User: Here are a target, a DUF2059 domain-containing protein from Lysobacter psychrotolerans, and a 64-residue minibinder.

Target: MEGFIERNQQQSDSTKQKMRSIVSQVNFDDLAARLSDVYQKQVAESDVDRCISFIDSPLGQKFSAAVKTSEFMRDSGTFFRALDANEQRVIVSYMSGNCVLVNLPNRSEAMDVFDDYFSGLVCSHLYQIDRDAYAKLEREGHCQG

Starting design: SLSGLVAYPFPDMIQAFFNAEDDDDDDDDDDEESEFQRIKNEQKREKRKRERQKRRKDIIKALQ

In silico complex, binder last:
């Protein structure tokens, strides 16, 4: 996740440090709990069960662990080159299906949940380290507080 | 668990957030709706998209 921050040449080192700190606070279990209603609305229960079965499989666990790493962000090809043809087909099927958040029919609903969550992390971080920035965002209606 | 399901797209979503990118919505309108209902739904989607983009831009500016 941090790889694209390091490559961003438009941001100062100070801004990149803030971004890295905020990204490090992401809790995938908390975010998944927030997104559960989105999946219940848009994905049939049997399809959700199929998606979870993949994630719980050895290949699904290996993939889930890999996509969270900086190494995958820099070069996902190493992960995929280590797979056999059957494993590649299974992962491609997963990535192109309705298990993946960005492939949902109403993507905007999922993006709203993500943005609310991540904006909250930004607000919490700024409250700790930059009260002037926090106050500005609160005045603009972006932080509650 | 759902946490594994949501992990794959997160690098792209975080990158879009920090770059204040436009969200692309799939066109998922009910094709059998009236023309009035279709236009109303489009206006609602565009308003939501604009509000999301504005918040992203304001937050990024505050981090700088």
């Amino acid at each position: 996740m941090e790889g694209f921050i390091e490559r961003n040449q438009q941001q100062s080192d100070s801004t990149k440090q803030k971004m890295r700190s905020i990204v490090s606070q992401v809790n995938f279990d908390d975010l998944a709990a927030r997104l559960s209603d989105v999946y219940q609305k848009q994905v049939a229960e049997s399809d959700v069960d199929r998606c979870i079965s993949f994630i719980d499989s050895p290949l699904g666990q290996k993939f889930s662990a890999a996509v969270k790493t900086s190494e995958f962000m820099r070069d996902s090809g190493t992960f995929f080159r280590a797979l056999d043809a059957n494993e590649q087909r299974v992962i491609v099927s997963y990535m192109s299906g309705n298990c993946v958040l960005v492939n949902l029919p109403n993507r905007s609903e999922a993006m709203d949940v993500f943005d609310d969550y991540f904006s909250g992390l930004v607000c919490s971080h700024l409250y700790q380290i930059d009260r002037d920035a926090y106050a500005k965002l609160e005045r603009e209606g972006h932080c509650q507080g | 668990s759902l946490s594994g399901l949501v992990a794959y797209p997160f690098p792209d979503m975080i990158q879009a957030f920090f770059n204040a990118e436009d969200d692309d919505d799939d066109d998922d309108d009910d094709d059998e709706e009236s023309e009035f209902q279709r236009i109303k739904n489009e206006q609602k989607r565009e308003k939501r998209k604009r509000e999301r983009q504005k918040r992203r831009k304001d937050i990024i500016k505050a981090l700088q």

How does the binder sit?

Advisor: The structures and binding effects here are computational predictions, not experimental measurements. The binder's first helix lays L5, Y8, F10, I14 and F17 against a largely hydrophobic target surface. An acidic loop passes target R107. On the second helix, arginines pair with target D112, D115 and D116, while I59 and L63 rest against target V122.

Each variant is compared with the parent, the best design so far, and its substitutions carry forward only if it ranks better.

User: Binder F18 touches target F4, M19, V23 and F118, while D25 has no steady partner. Does F18Y with D25F improve binding, or is it a liability?

Advisor: Neither; it is predicted to be neutral, so the parent stays. Y18 keeps target M19 and otherwise turns toward I5, N8 and Q11, while F25 meets target R107. The new contacts may simply offset those lost.

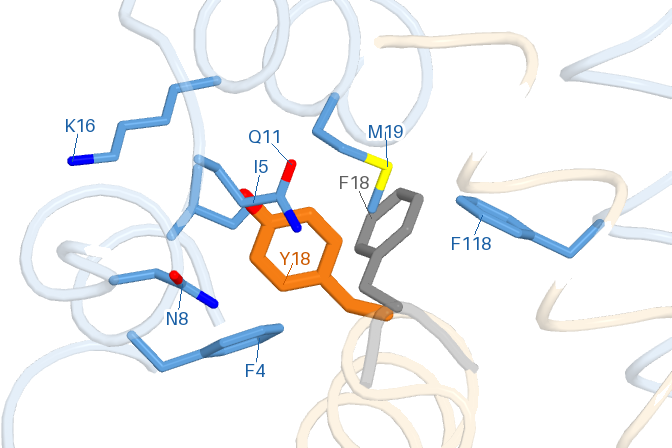
F18Y near target F4, N8, Q11 and M19, with the old side chain gray, the new one orange and target residues blue. Each close-up shows one of several predicted models, with close polar atoms joined by dashes; the text goes by what most predictions agree on, which may be fewer bonds.

User: Binder Y8 lies against target F63, V67, M95 and V100, and P9 against L101. Can I order Y8F with P9E without worrying about losing binding?

Advisor: Yes, predicted binding improves, and this becomes the parent. F8 sits among target F63, S64, V67, Y94 and M95, and E9 hydrogen-bonds to the backbone of target L101 and V102. Shedding a hydroxyl may suit that greasy pocket, and glutamate can accept backbone hydrogen bonds as proline's side chain cannot. Neither substitution can be credited alone.

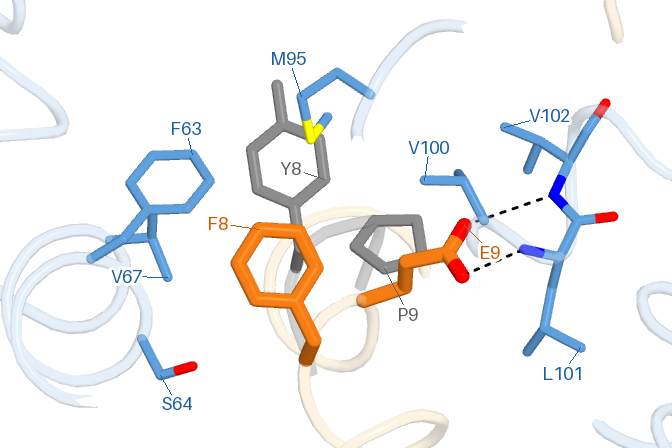
Y8F and P9E with target F63, M95, L101 and V102.

User: In this parent, binder S3 only grazes target A32 and S36. Determine whether binding rises after S3F.

Advisor: No, it is predicted to fall. F3 reaches target F28, D29 and A32, but binder S1 loses its hydrogen bond to target D56, and F8 loses target S64 and Y94. The ring probably nudges the helix out of place.

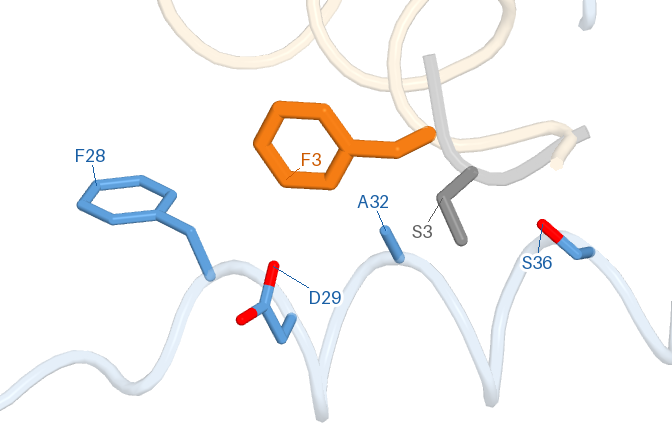
S3F beside target F28, D29 and A32.

User: Binder R52 forms a salt bridge with target D112, and R56 with D115. Is the R52E, R56L variant worse at binding than the parent?

Advisor: Yes, it is predicted to be far worse. E52 puts negative charge beside target D112 and D115, and L56 finds no steady partner. Trading salt bridges for repulsion likely explains the drop, though each substitution's share is unknown.

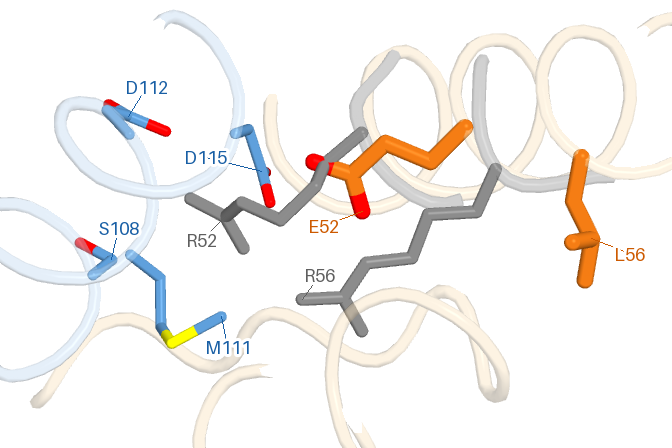
R52E and R56L by target D112 and D115.

User: Back at binder S3, with its light touch on target A32 and S36, does S3W improve binding, or is it a liability?

Advisor: It is a predicted liability. W3 lies against target F28, D29 and A32 and hydrogen-bonds to D29. Those added contacts don't explain the loss, but both aromatic results suggest that bulk fits poorly here.

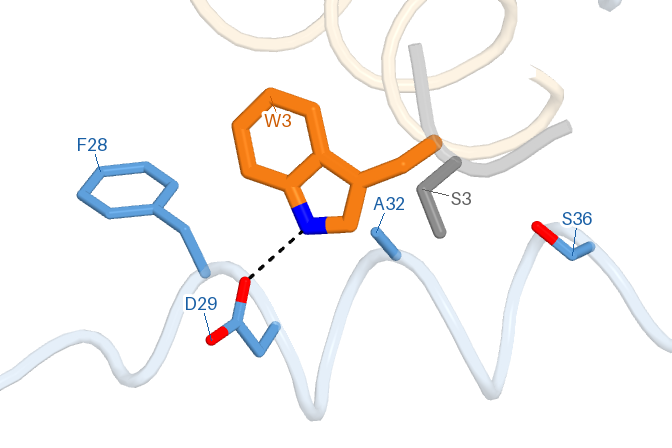
S3W beside target F28, D29 and A32.

User: Binder D27 touches target R107 and hydrogen-bonds to S108. Can I order D27N without losing binding?

Advisor: Yes, binding is expected to hold steady, though the parent stays. N27 merely brushes target P105, so the old contacts seem to contribute little.

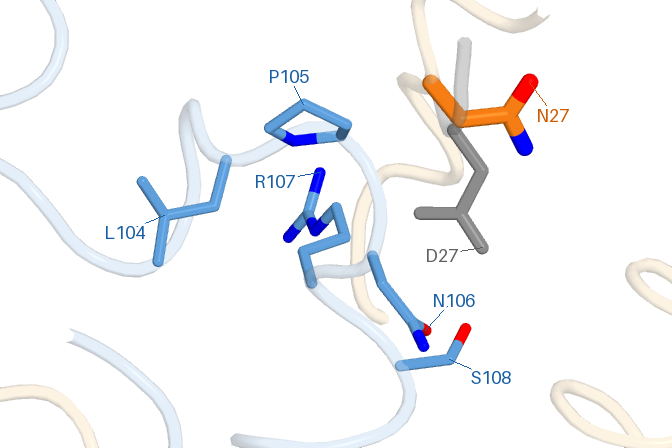
D27N near target P105, R107 and S108.

User: Binder F10 rests on target F28, L31, A32 and L35. Determine whether binding rises after F10Y.

Advisor: Yes, it rises in the prediction, and this becomes the parent. Y10 lies among target M1, V23, V26, F28 and F114 and hydrogen-bonds to the V23 backbone. The hydroxyl probably anchors the ring while preserving hydrophobic packing. Binder D25 and D26 also gain hydrogen bonds to the target backbone around R107.

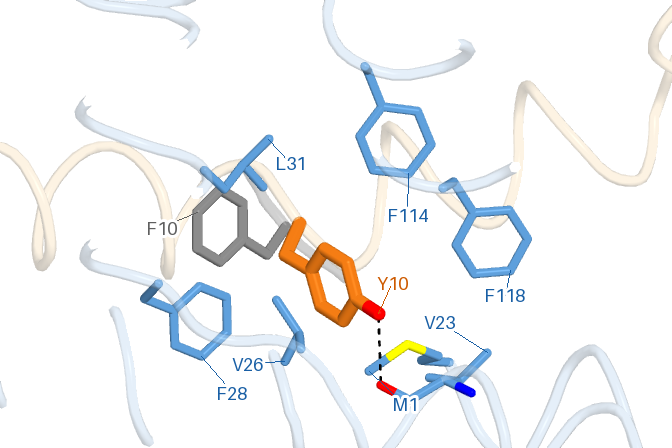
F10Y among target V23, V26, F28 and F114.

User: Binder L2 touches target A32, S36 and Y39, and F8 touches I55, F63, S64, Y94 and M95. Is L2V with F8Q worse than the parent?

Advisor: Yes, its predicted binding is far worse. V2 keeps only target A32, Q8 keeps only I55, and binder Y10 loses its bond to target V23. A shorter side chain and a polar one probably leave hydrophobic surfaces poorly covered, though their effects can't be separated.

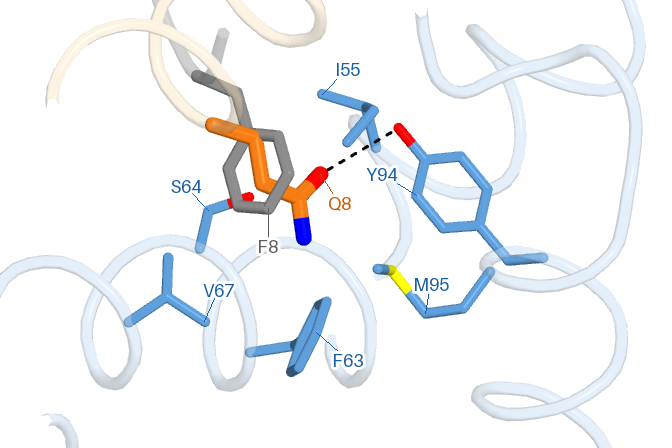
F8Q amid target I55, F63, Y94 and M95.

User: Binder L2 has those same partners, and the backbone of D25 hydrogen-bonds to target R107. Does L2I with D25E help, or is it a liability?

Advisor: It is modelled as a liability. I2 loses target A32, E25 hardly reaches R107, and Y10's hydrogen bond disappears. Isoleucine's branching near the backbone may fit poorly, but the loop change could also be responsible.

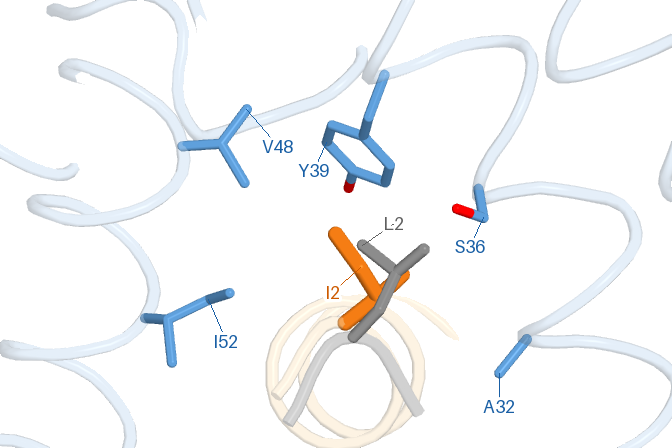
L2I near target A32, S36 and Y39.

User: Binder D58 hydrogen-bonds to target H142 but sits near the like-charged E140. Can I safely order D58A?

Advisor: No, predicted binding drops. A58 still touches target H142 but cannot form the side-chain hydrogen bond, and binder R55 and Y10 lose bonds to target S119 and V23. Aspartate's bond apparently outweighs the nearby repulsion.

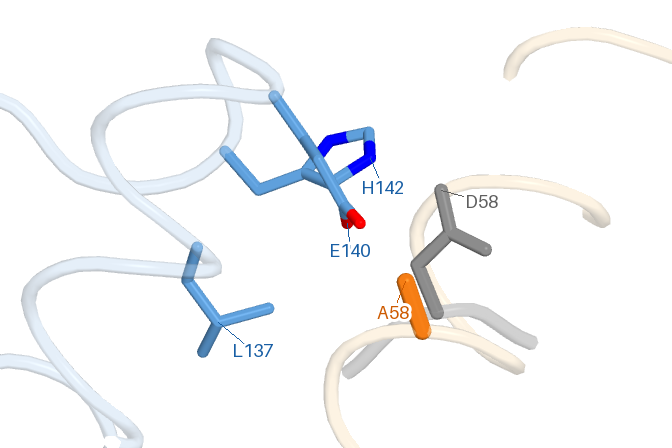
D58A by target E140 and H142.

User: Binder I59 nestles against target S119, V122 and L137, and L2 against A32, S36 and Y39. Determine whether binding rises after L2I with I59H.

Advisor: No, it is predicted to fall sharply. I2 shifts toward target Q40, V48 and I52. H59 keeps its neighbors, adds target H142 and hydrogen-bonds to S119. A polar ring may suit this partly hydrophobic spot poorly, but neither substitution is isolated.

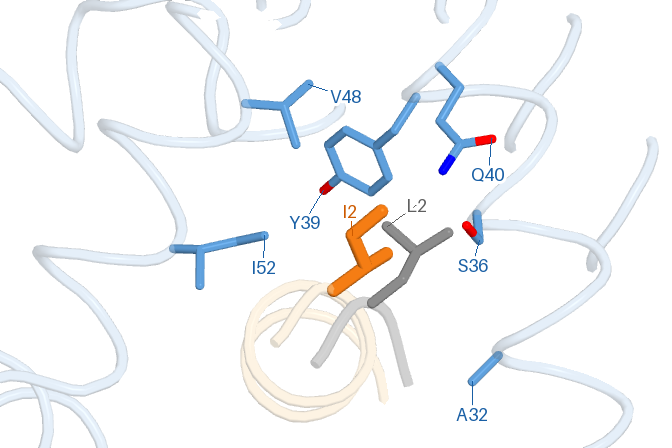
L2I with target S36, Q40, V48 and I52.

User: Binder E9 touches target V100 and bonds to the L101 backbone, while D58 bonds to H142. Is E9W with D58G worse than the parent?

Advisor: Yes, far worse by prediction. W9 adds target L35 and a hydrogen bond to Y39 but gives up the backbone bond, and G58 makes only glancing contact. Both lost bonds may matter, and glycine tends to destabilize helices.

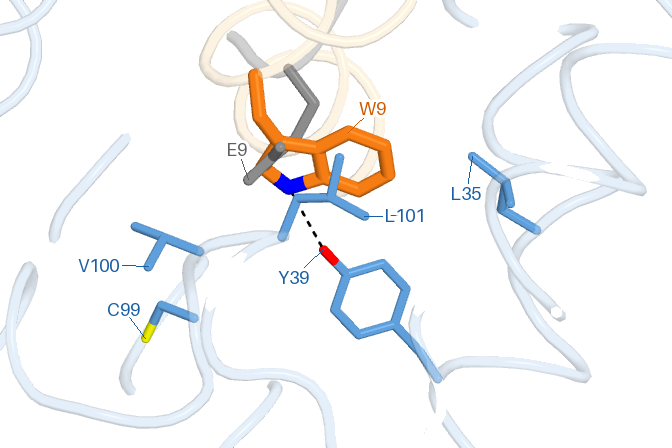
E9W among target L35, Y39, V100 and L101.

User: Binder A7 touches target F28. Does A7F improve binding, or is it a liability?

Advisor: It is a large predicted liability. F7 lands on target L35 and L101 instead, binder L2 slides toward target Q40 and V48, and S1 loses its bond to target D56. The ring seems to force a different seating of the helix.

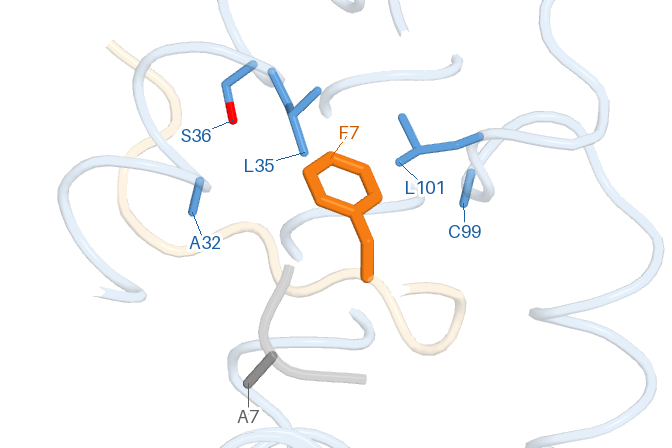
A7F with target A32, L35 and L101, the old binder laid onto the new pose.

User: Binder F18 contacts target F4, M19 and F118. Can I order F18L without losing binding?

Advisor: Yes, predicted binding holds steady, and the parent is kept. L18 retains only target M19, which suggests the aromatic contacts here are dispensable.

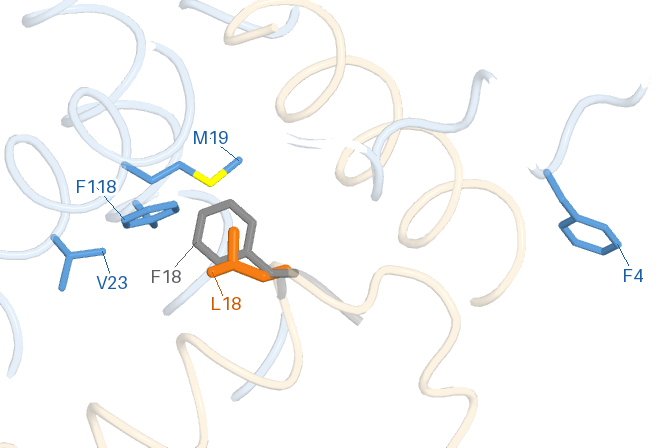
F18L near target F4, M19 and F118.

User: Binder E9 bonds to the target L101 backbone, and R52 touches M111 and pairs with D112. Determine whether binding rises after E9Q with R52Y.

Advisor: No, it stays flat in the prediction, so neither carries forward. Q9 keeps the L101 bond and adds others to target Y39 and the C99 backbone. Y52 lies along target D112 and D115 and hydrogen-bonds to D116. Neutral hydrogen-bonding groups may substitute for both charges, although a gain could be masking a loss.

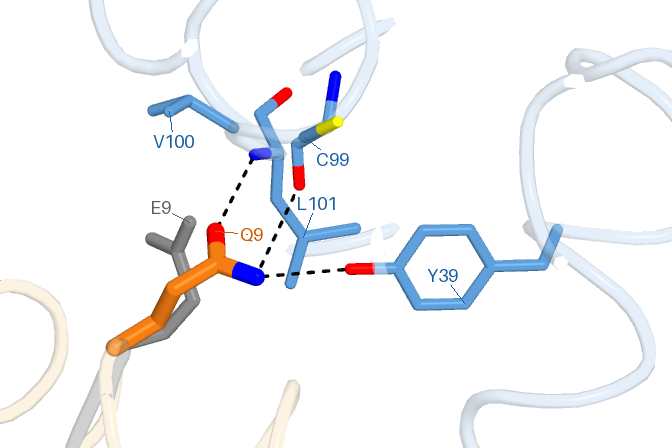
E9Q with target Y39, C99 and L101.

User: Returning to binder A7, which rests on target F28, is A7W worse than the parent?

Advisor: Yes, it is predicted to be worse. W7 keeps target F28 and adds M1 and K68, but binder Y10 loses its hold on target V23. As with phenylalanine, bulk here appears to disturb neighboring contacts.

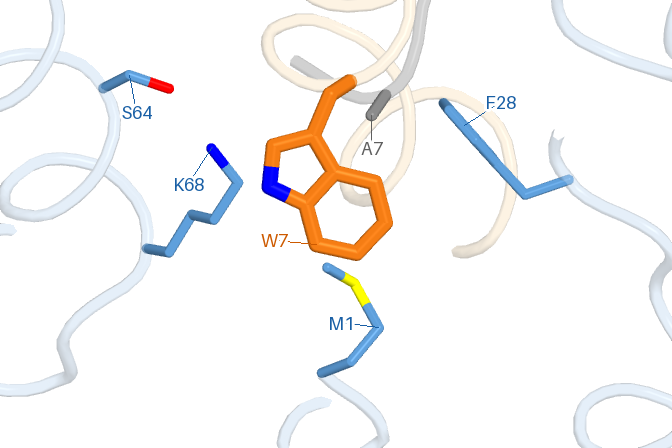
A7W near target M1, F28 and K68.

User: Binder F18 touches target F4, M19 and F118, and R52 pairs with D112. Does F18I with R52L improve binding or hurt it?

Advisor: It hurts predicted binding. I18 keeps only target M19, and L52 touches D115 with no salt bridge. Since leucine at 18 is tolerated with the same contact, losing a polar partner for the acidic patch is the likelier cause, though isoleucine's shape could contribute.

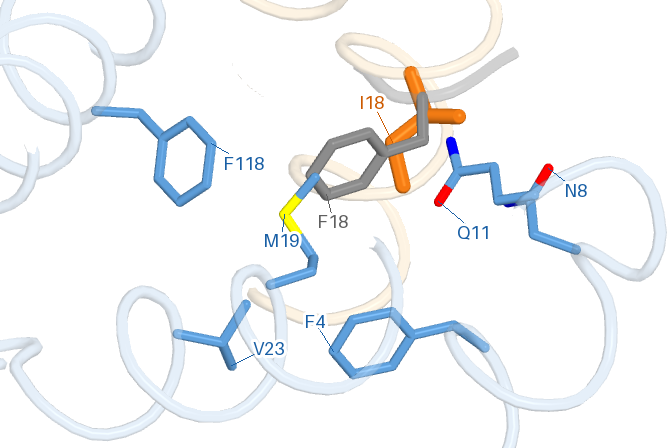
F18I near target F4, M19 and F118.

User: Binder E9 sits on target V100 and L101, bonding to the latter's backbone. Can I order E9K without losing binding?

Advisor: No, binding is expected to drop steeply. K9 touches target V100 and V102 but loses the backbone bond, and contacts at the binder's N-terminus loosen. Lysine's side chain cannot accept a hydrogen bond as glutamate and glutamine can, which may be the reason.

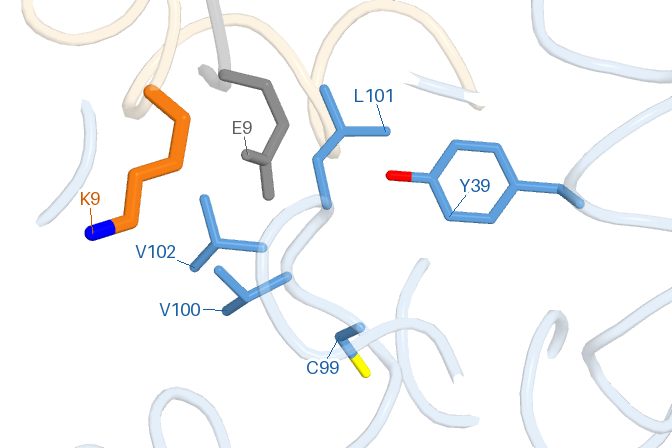
E9K beside target V100, L101 and V102.

User: Binder S3 now touches target F28 and hydrogen-bonds to D29, while D26 bonds to R107 and S108. Determine whether binding rises after S3A with D26T.

Advisor: No, predicted binding falls. A3 still touches target F28 and D29, and T26 touches R107, but both lose their hydrogen bonds, as does binder Y10. Either substitution could account for the decline.

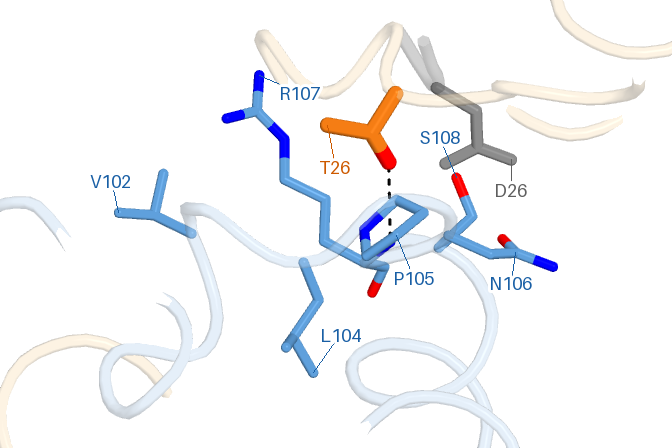
D26T by target N106, R107 and S108.

User: Which design comes out best?

Advisor: The parent carrying Y8F, P9E and F10Y. Its predicted binding is far better than the starting design's, with a confidently modelled interface.

Final design: SLSGLVAFEYPDMIQAFFNAEDDDDDDDDDDEESEFQRIKNEQKREKRKRERQKRRKDIIKALQ

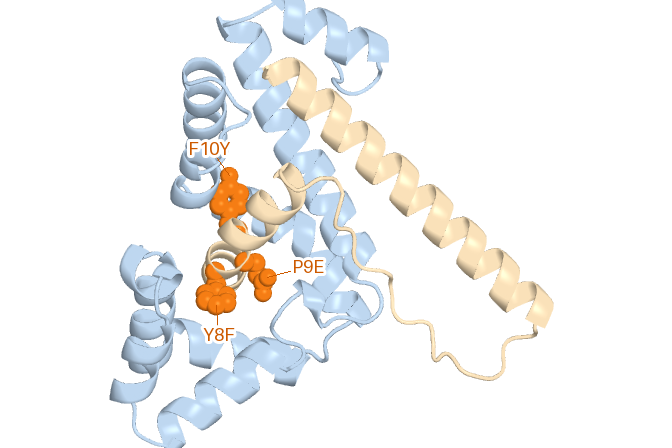
The whole final complex, with the target pale blue, the binder pale orange and side chains that differ from the start as orange spheres.

User: So what does this target want from a binder?

Advisor: On the first helix, the predictions favor phenylalanine at 8 for the pocket around target F63 and M95, a hydrogen-bond acceptor such as glutamate or glutamine at 9, and tyrosine at 10 to reach the target V23 backbone. F10Y is the one gain shown by a lone substitution. Binder I14 and F17 cover target F114 and F118, but are never varied. Positions 3 and 7 do best with small serine and alanine, while 18 and 27 allow some change.

On the second helix, they favor arginines facing target D112, D115 and D116, with tyrosine a possible alternative at 52, and aspartate at 58 for target H142. Keeping binder L2, D26 and I59 also looks prudent, though that evidence comes from paired substitutions.

They argue against aromatic bulk at 3 or 7, lysine at 9, negative charge facing the acidic patch, and probably polar side chains at 8 or 59. Added contacts often fail to improve predicted binding, especially when existing hydrogen bonds are lost along the way.